The starting design was a nanobody that lay along the strands of a fimbrial protein from Enterobacterales, holding on mainly through CDR1 and CDR3. All the complexes described here were modeled, so the binding outcomes drawn from them are predictions, not measurements.

The target: ALPSAGSTAAATKFTIKLINCPTTVTAASVKFDAESYLGDDSVIKLKQETGVATGVGIQITDDVNTIIPLFTASKTYPLKNGVENSLDFRARYIAKSDTVTTGPANGTAKFTINYN

The starting nanobody: QVQLQESGGGLVQAGGSLRLSCAASGGTYAPLITAWFRQAPGKAREFAAGISEIDDYTDYEDSVKGRFTISRDNAKNTMYLQMNSLKPEDTAVYYCAAGTMFTIGGLRDIDAYDYWGKGTQVTVSS

In silico complex, binder last:
Amino acid sequence: ALPSAGSTAAATKFTIKLINCPTTVTAASVKFDAESYLGDDSVIKLKQETGVATGVGIQITDDVNTIIPLFTASKTYPLKNGVENSLDFRARYIAKSDTVTTGPANGTAKFTINYN
Amino acid sequence: QVQLQESGGGLVQAGGSLRLSCAASGGTYAPLITAWFRQAPGKAREFAAGISEIDDYTDYEDSVKGRFTISRDNAKNTMYLQMNSLKPEDTAVYYCAAGTMFTIGGLRDIDAYDYWGKGTQVTVSS
């Protein structure tokens, strides 16, 4: 449940597993791109479909719960040579209105890996 | 580029089982969603089963629920479809599909999938 604007729920860990990393790089960051919730680049707008939940969006954080705004690179993650590297993130729902309706709450975002 | 290679198709009697495999290679990162679609003769390609890396969420088309199980071995970068209690209406070309976007829900949406295998034929006889 999301009783008020700014509250969050259903945090879920997800991992981007880097394969075929160049041997000359030592760090990576990730940038997520999606339609924002009413101009708030910290919140992904839900897929618009019949009965979709209202007043809520999806927010992505890094592994230490720092919000990663859309169109903005995450912190850098150190990479280890010779192995696959796992970059951990979290996704959560966030209320953007004091009134949230129930319904489908699906969303997508493209992302880009930036090596450094 | 992500490349997908299916295997495990074939001819089987009704009531039998098959296990399909989809090996992914190439690309910068492992796909975040993977699915099996199937296309019966004269029909559109339709969703059968899908799995997301996010909390291992799975979804199944109603006619296969309880008979098919999708799973993923991340160490081998391979997805599997265990098909049990096969019926003649399961006869189709089965396509492995992979998506590289972050995705919550929407596994049934064919447009969420960027990469496709060549397909493997499954034929279930009476």

Residues are numbered sequentially along each chain, not by an antibody scheme. In CDR1, Thr28 and Ala30 made backbone hydrogen bonds with target Ile19 and Lys17, while Tyr29 and Leu32 covered a hydrophobic patch around target Phe111. In CDR3, Phe102 and Ile104 paired backbones with target Ala109 and Gly107 and pointed their side chains toward target Ile58. Each variant made its swaps on the baseline, the best design up to that point.

The first variant changed Tyr29 to Leu and Thr103 to Asp. The tyrosine had rested on target Ile16, Leu18, Phe111 and Ile113, and the threonine on target Thr108. Computed binding went down sharply. No reliable pose emerged, so there were no new contacts to read. A charge between two hydrophobic CDR3 anchors may have been costly, though neither swap was tested alone.

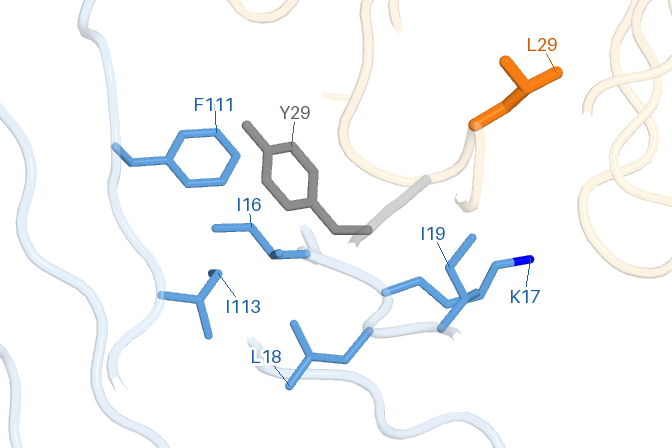
Tyr29 to Leu, laid onto the earlier pose near target Ile16, Leu18 and Phe111, with the old side chain gray, the new one orange and target residues blue. Here and below, any dashes link polar atoms that lie close in one sampled model; the text counts only contacts that most of the models share.

Next came Phe102 to Gly and Gly105 to Asn. Phe102 had filled a pocket including target Phe14, Phe32, Ile44, Ile58 and Ile60, while Gly105 only grazed target Asn106. This was a far poorer predicted binder. It took a different pose, with Gly102 bonding to the backbone of target Phe111 and Asn105 to that of target Gly107. Removing the ring probably took away an anchor that held CDR3 in register.

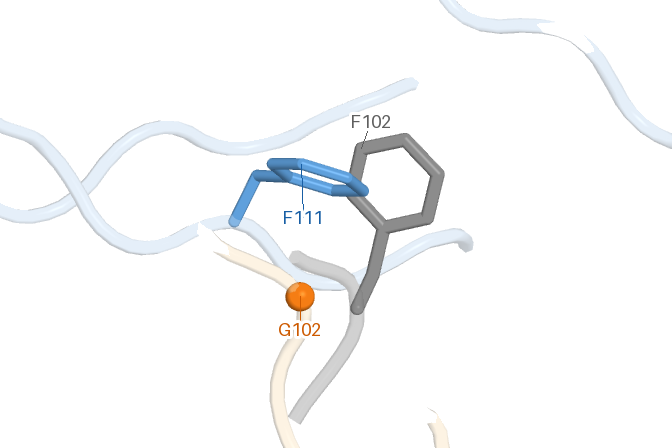
Phe102 to Gly beside target Phe111, with the old binder laid onto the new pose.

The third variant combined Ala30 to Ser, Ile54 to Val and Ile104 to Leu, at residues touching target Lys17, Phe14 and Ile58, respectively. Predicted affinity rose, and all three swaps entered the baseline. Ser30 and Val54 kept the old partners, while Leu104 also reached target Tyr93. Elsewhere, Phe102 gained target Thr108 and Thr28 lost target Tyr115. Leucine branches farther from the backbone than isoleucine, which may suit this site, but its share of the gain was not isolated.

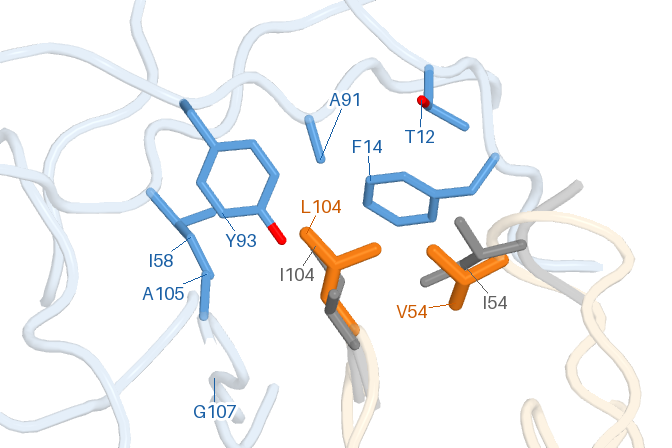
Ile104 to Leu and Ile54 to Val, with target Phe14, Ile58 and Tyr93.

Ser30 to Ala and Val54 to Ile were then tried with Met101 to Phe. The first two sat against target Lys17 and Phe14, and the methionine lay across target Thr108 and Lys110. The variant ranked lower. Ala30 kept only its backbone bond, Ile54 still met target Phe14, and neither Phe101 nor Phe102 rested on target Thr108. Thinner packing might explain the drop, but the swaps could not be separated.

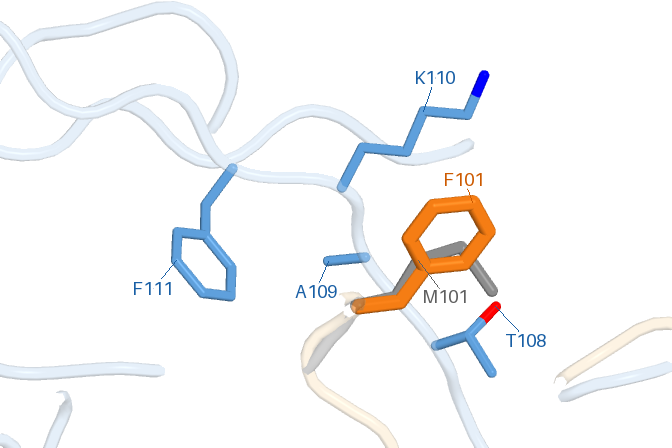
Met101 to Phe alongside target Thr108, Ala109 and Lys110.

Another variant paired Met101 to Tyr with Gly106 to Asp. Met101 had covered target Thr108 and Lys110, and the glycine's backbone had bonded to target Asn106. Predicted affinity fell steeply. Tyr101 met target Ala109 and Lys110, and Asp106 gained a salt bridge with target Lys47, but the glycine's hydrogen bond was gone and Phe102 lost packing on target Thr108 and Ala109. The loop may have needed glycine's flexibility more than a new charge pair.

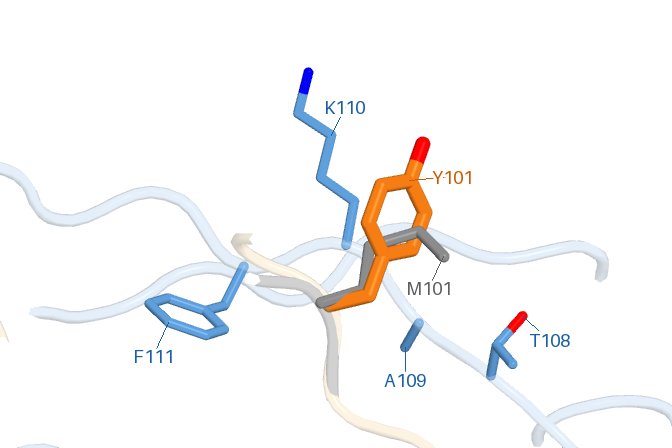
Met101 to Tyr near target Thr108, Ala109 and Lys110.

Tyr29 to Val, Leu104 to Phe and Ile110 to Pro followed. Tyr29 had spanned the hydrophobic patch, Leu104 touched target Ile58 and Tyr93, and Ile110 had no steady partner. Computed binding stayed about level, and the baseline stood. Val29 kept only target Phe111 and Ile113, Phe104 added target Thr12 and Ala91, and Pro110 remained unengaged. Gains at one site may have offset losses at the other.

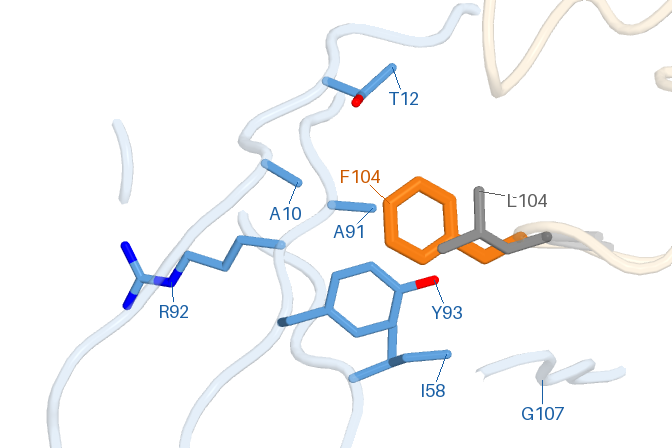
Leu104 to Phe among target Thr12, Ile58, Ala91 and Tyr93.

In CDR3, Thr100 to Leu and Ala112 to Leu altered a residue that just brushed target Phe111 and another with no lasting contact. The result was predicted to bind better and became the baseline. Leu100 still only brushed target Phe111, Leu112 lightly touched target Thr108, and Thr28 regained target Tyr115. Such faint contacts hardly explain the gain, though the leucines may have helped shape the loop.

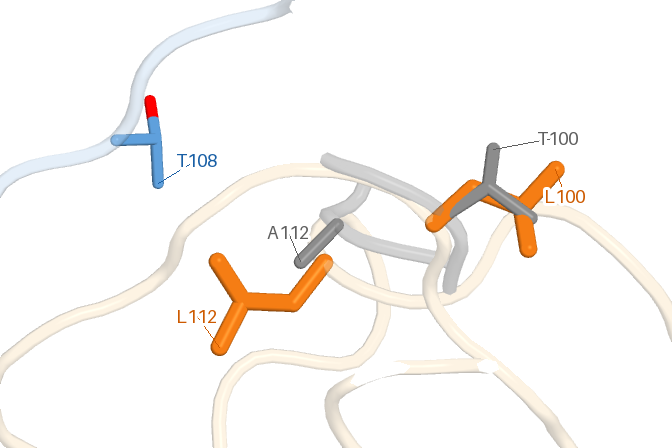
Thr100 to Leu and Ala112 to Leu, shown with target Thr108.

The eighth variant made Leu100 to Trp, Leu104 to Ile and Asp109 to Ser. Leu100 had grazed target Phe111, Leu104 lay on target Ile58 and Tyr93, and Asp109 formed a salt bridge with target Lys47. It ranked far lower. Trp100 pressed against target Phe111, but Ile104 fell short of target Tyr93, the salt bridge vanished, and CDR1 lost some packing. Those losses together probably outweighed anything the larger ring added.

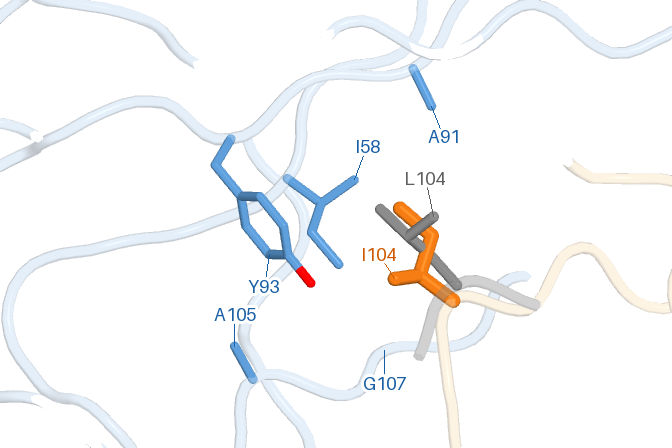
Leu104 to Ile near target Ile58, Ala91 and Tyr93.

Leu104 to Gly was next, together with Gly106 to Tyr. The leucine had leaned on target Ile58 and Tyr93, and the glycine had bonded to target Asn106. Computed binding dropped a long way, and the nanobody could not be placed with confidence. Stripping a hydrophobic anchor and crowding a flexible position are both plausible causes.

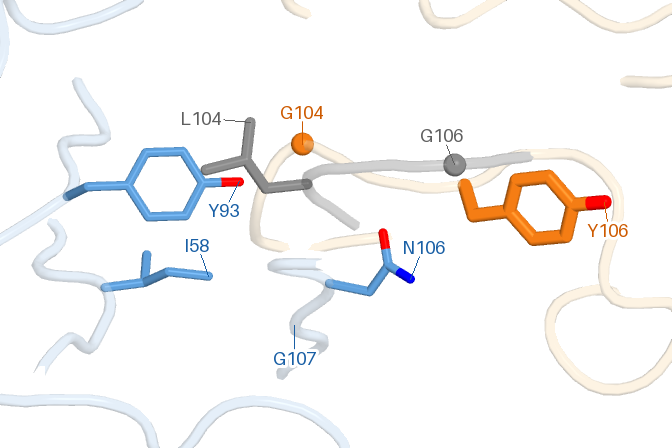
Leu104 to Gly and Gly106 to Tyr, laid onto the earlier pose by target Ile58, Tyr93 and Asn106.

Thr28 to Glu and Asp55 to Arg changed the charges on CDR1 and CDR2. Thr28 had paired with the backbone of target Ile19 and touched target Ile113 and Tyr115, while Asp55 skimmed target Thr12. Predicted affinity was essentially unchanged, so neither swap was kept. Glu28 preserved the threonine's contacts, and Arg55 settled against target Thr12. A backbone bond can survive a change of side chain, which may explain the tolerance at position 28.

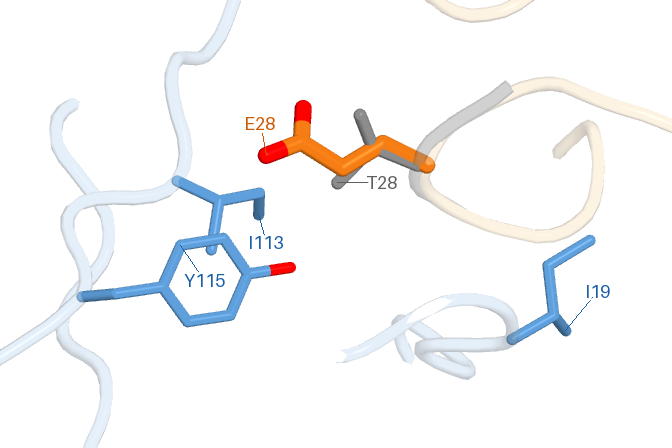
Thr28 to Glu beside target Ile19, Ile113 and Tyr115.

Then came Leu32 to Lys with Leu104 to Ile. The former leucine had contacted target Phe111, and the latter target Ile58 and Tyr93. The pair was predicted to bind much worse, with no dependable pose. Since the starting design had docked with Ile104, suspicion falls more on Lys32, whose charge would have faced a hydrophobic surface.

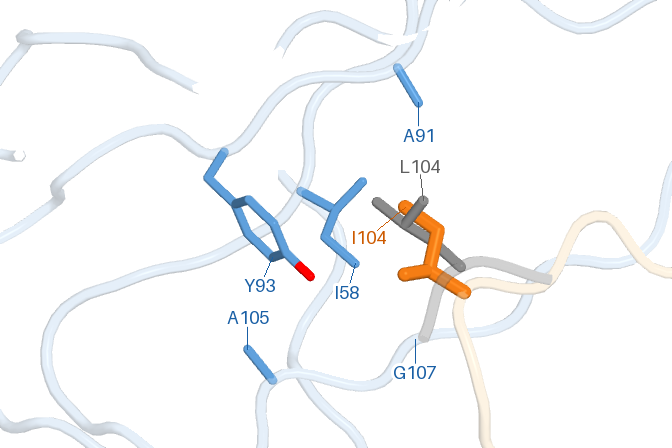
Leu104 to Ile, with target Ile58, Tyr93 and Gly107.

Tyr29 to Trp and Thr103 to Ser revisited the residues on the hydrophobic patch and on target Thr108. Predicted affinity fell heavily. Trp29 missed target Ile16, which Leu32 picked up, and Ser103 only skimmed target Gly107 and Thr108. Binder Asp109 also lost its salt bridge. Tryptophan may have been too bulky, and serine lacks the methyl group that probably helped threonine pack.

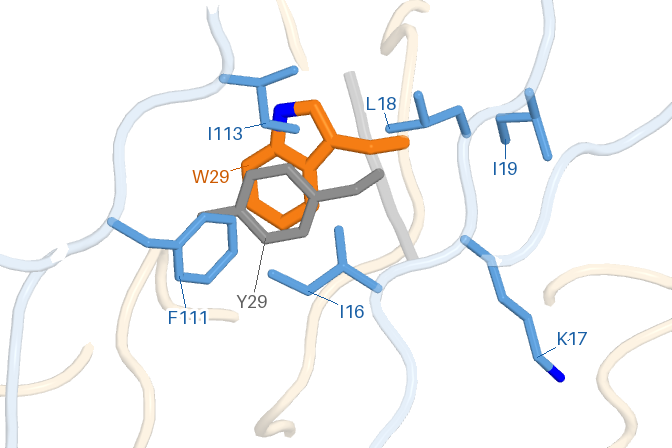
Tyr29 to Trp among target Ile16, Leu18, Phe111 and Ile113.

The next variant carried Gly27 to Asn, Leu100 to Lys and Phe102 to Val. Gly27 had bonded through its backbone to target Asn20, Leu100 grazed target Phe111, and Phe102 occupied the pocket. It was a poorer predicted binder. Asn27 kept the bond and Lys100 made only glancing contacts. Val102 touched target Phe14, Phe32 and Phe111 but no longer reached target Ile44, Ile58, Ile60 or Ala91, suggesting that valine was too short to fill the pocket.

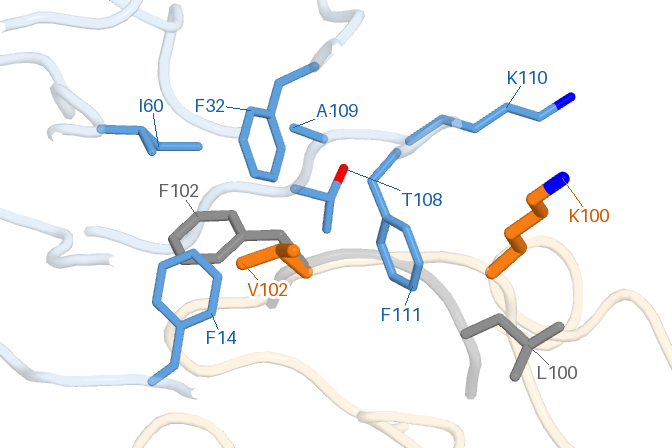
Phe102 to Val and Leu100 to Lys, with target Phe14, Phe32, Ile60 and Phe111.

Within CDR1, Gly26 to Tyr, Ser30 to Ile and Leu32 to Ile were made together. Gly26 had scarcely reached target Ile19, Ser30 paired backbones with target Lys17, and Leu32 rested on target Phe111. Computed binding went down. Each new side chain packed against its predecessor's partner, and binder Glu53 gained a salt bridge with target Lys17, so the contacts do not account for the decline.

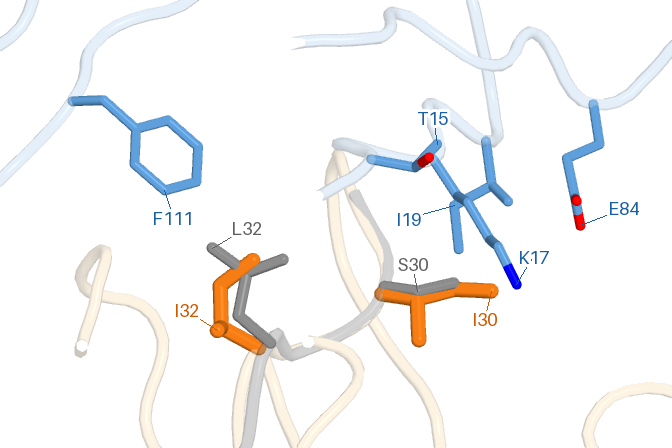
Ser30 to Ile and Leu32 to Ile near target Lys17, Ile19 and Phe111.

Tyr29 to Phe and Leu104 to Met replaced the ring on the hydrophobic patch and the leucine on target Ile58 and Tyr93. This variant ranked lower. Phe29 lost target Ile113, while Met104 kept the leucine's partners and added target Ala91 and Arg92. The lost CDR1 contact or the cost of ordering a flexible methionine could have been responsible.

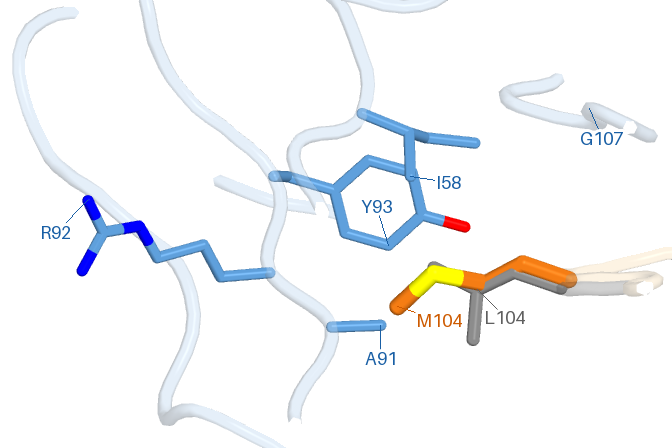
Leu104 to Met among target Ile58, Ala91, Arg92 and Tyr93.

Tyr29 to Trp returned, this time with Glu53 to Lys. Tyr29 had reached across the patch from target Ile16 to Ile113, and Glu53 lightly touched target Lys13 and Phe14. The combination was predicted to bind worse. Trp29 held only target Leu18 and Ile113, Lys53 found no steady partner, and binder Gly106 lost its hydrogen bond. Both Trp29 variants had now declined, which hints at a poor fit for the larger ring, although each carried another swap.

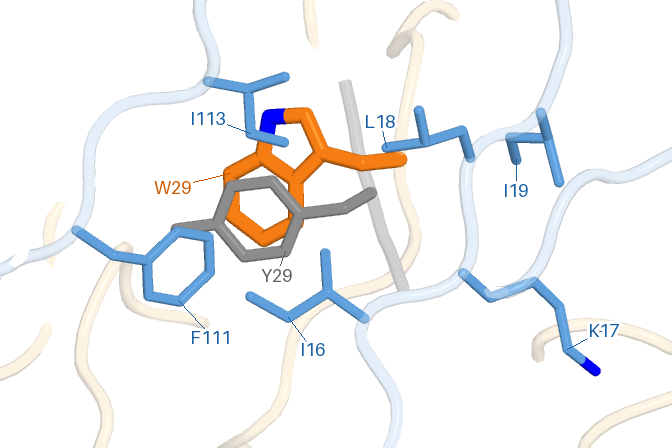
Tyr29 to Trp, shown with target Leu18, Phe111 and Ile113.

Tyr29 to Val was then combined with Met101 to Tyr. Tyr29 had covered target Ile16, Leu18, Phe111 and Ile113, and Met101 lay along target Thr108, Ala109 and Lys110. Computed binding went up, making this the new baseline. Val29 kept all of the patch but target Ile16, which Leu32 took over along with target Phe14. Tyr101 lay on target Ala109 and Lys110, Thr28 traded packing for a hydrogen bond to target Tyr115, and binder Asp109 lost its salt bridge. The smaller valine may have let CDR1 settle more comfortably. Both swaps had appeared earlier without a gain, so their value probably depended on the residues around them.

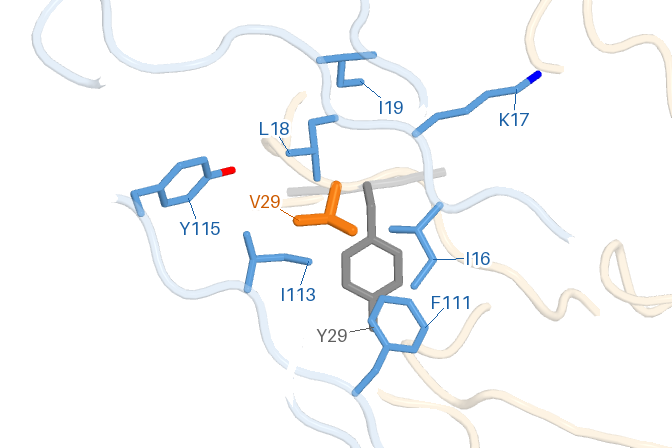
Tyr29 to Val among target Ile16, Leu18, Phe111, Ile113 and Tyr115.

Another CDR3 variant made Leu100 to Thr, Thr103 to Val and Leu112 to Tyr. By now Leu100 both packed and paired backbones with target Phe111, while the other two rested on target Thr108. Predicted affinity fell sharply. Thr100 kept the packing but lost the bond, Val103 only grazed target Gly107 and Thr108, and Tyr112 stayed on target Thr108. CDR3 probably sat less snugly along the strand, though no single swap can be blamed.

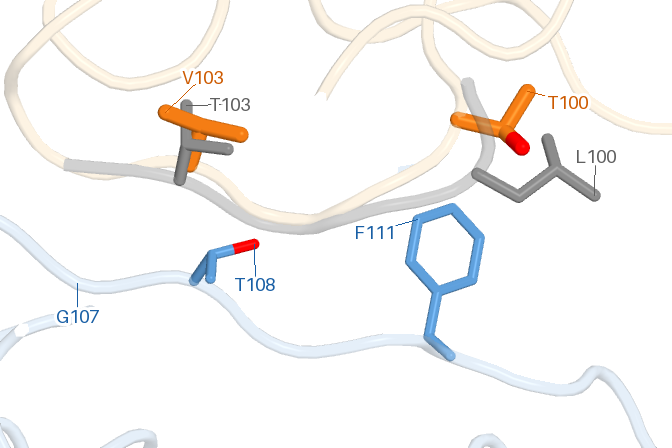
Leu100 to Thr and Thr103 to Val beside target Gly107, Thr108 and Phe111.

The best design overall was the variant that joined Val29 with Tyr101. It carried Tyr29 to Val, Ala30 to Ser, Ile54 to Val, Thr100 to Leu, Met101 to Tyr, Ile104 to Leu and Ala112 to Leu. It ranked far higher than the start, and its interface was modeled with confidence.

Its sequence: QVQLQESGGGLVQAGGSLRLSCAASGGTVSPLITAWFRQAPGKAREFAAGISEVDDYTDYEDSVKGRFTISRDNAKNTMYLQMNSLKPEDTAVYYCAAGLYFTLGGLRDIDLYDYWGKGTQVTVSS

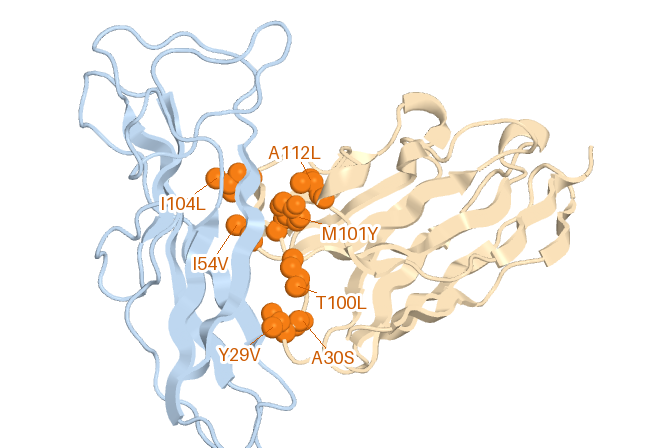
The whole final complex, with the target pale blue, the binder pale orange and the side chains that differ from the start as orange spheres.

For this target, the predictions favored a binder that pairs its backbone with the target's strands and fills the hydrophobic surface beside them. Binder positions 28 and 30 bonded to target Ile19 and Lys17, and positions 100, 102 and 104 to target Phe111, Ala109 and Gly107. In CDR3, the favored side chains were phenylalanine in the pocket at 102, a residue at 104 that reaches target Tyr93 (leucine, with phenylalanine apparently tolerated), and leucines at 100 and 112. In CDR1, they were leucine at 32 and a compact valine at 29, the latter in company with Tyr101.

The predictions disfavored variants that shrank binder positions 102 or 104, put tryptophan at 29, or placed lysine at 32 or 100. Every variant that replaced Thr103 or Gly106 also ranked far lower. Because the swaps came in groups, these are patterns and not isolated effects. Salt bridges were a poor guide: variants that gained one ranked lower, while the best predicted binder did without any, relying on backbone pairing and hydrophobic fit.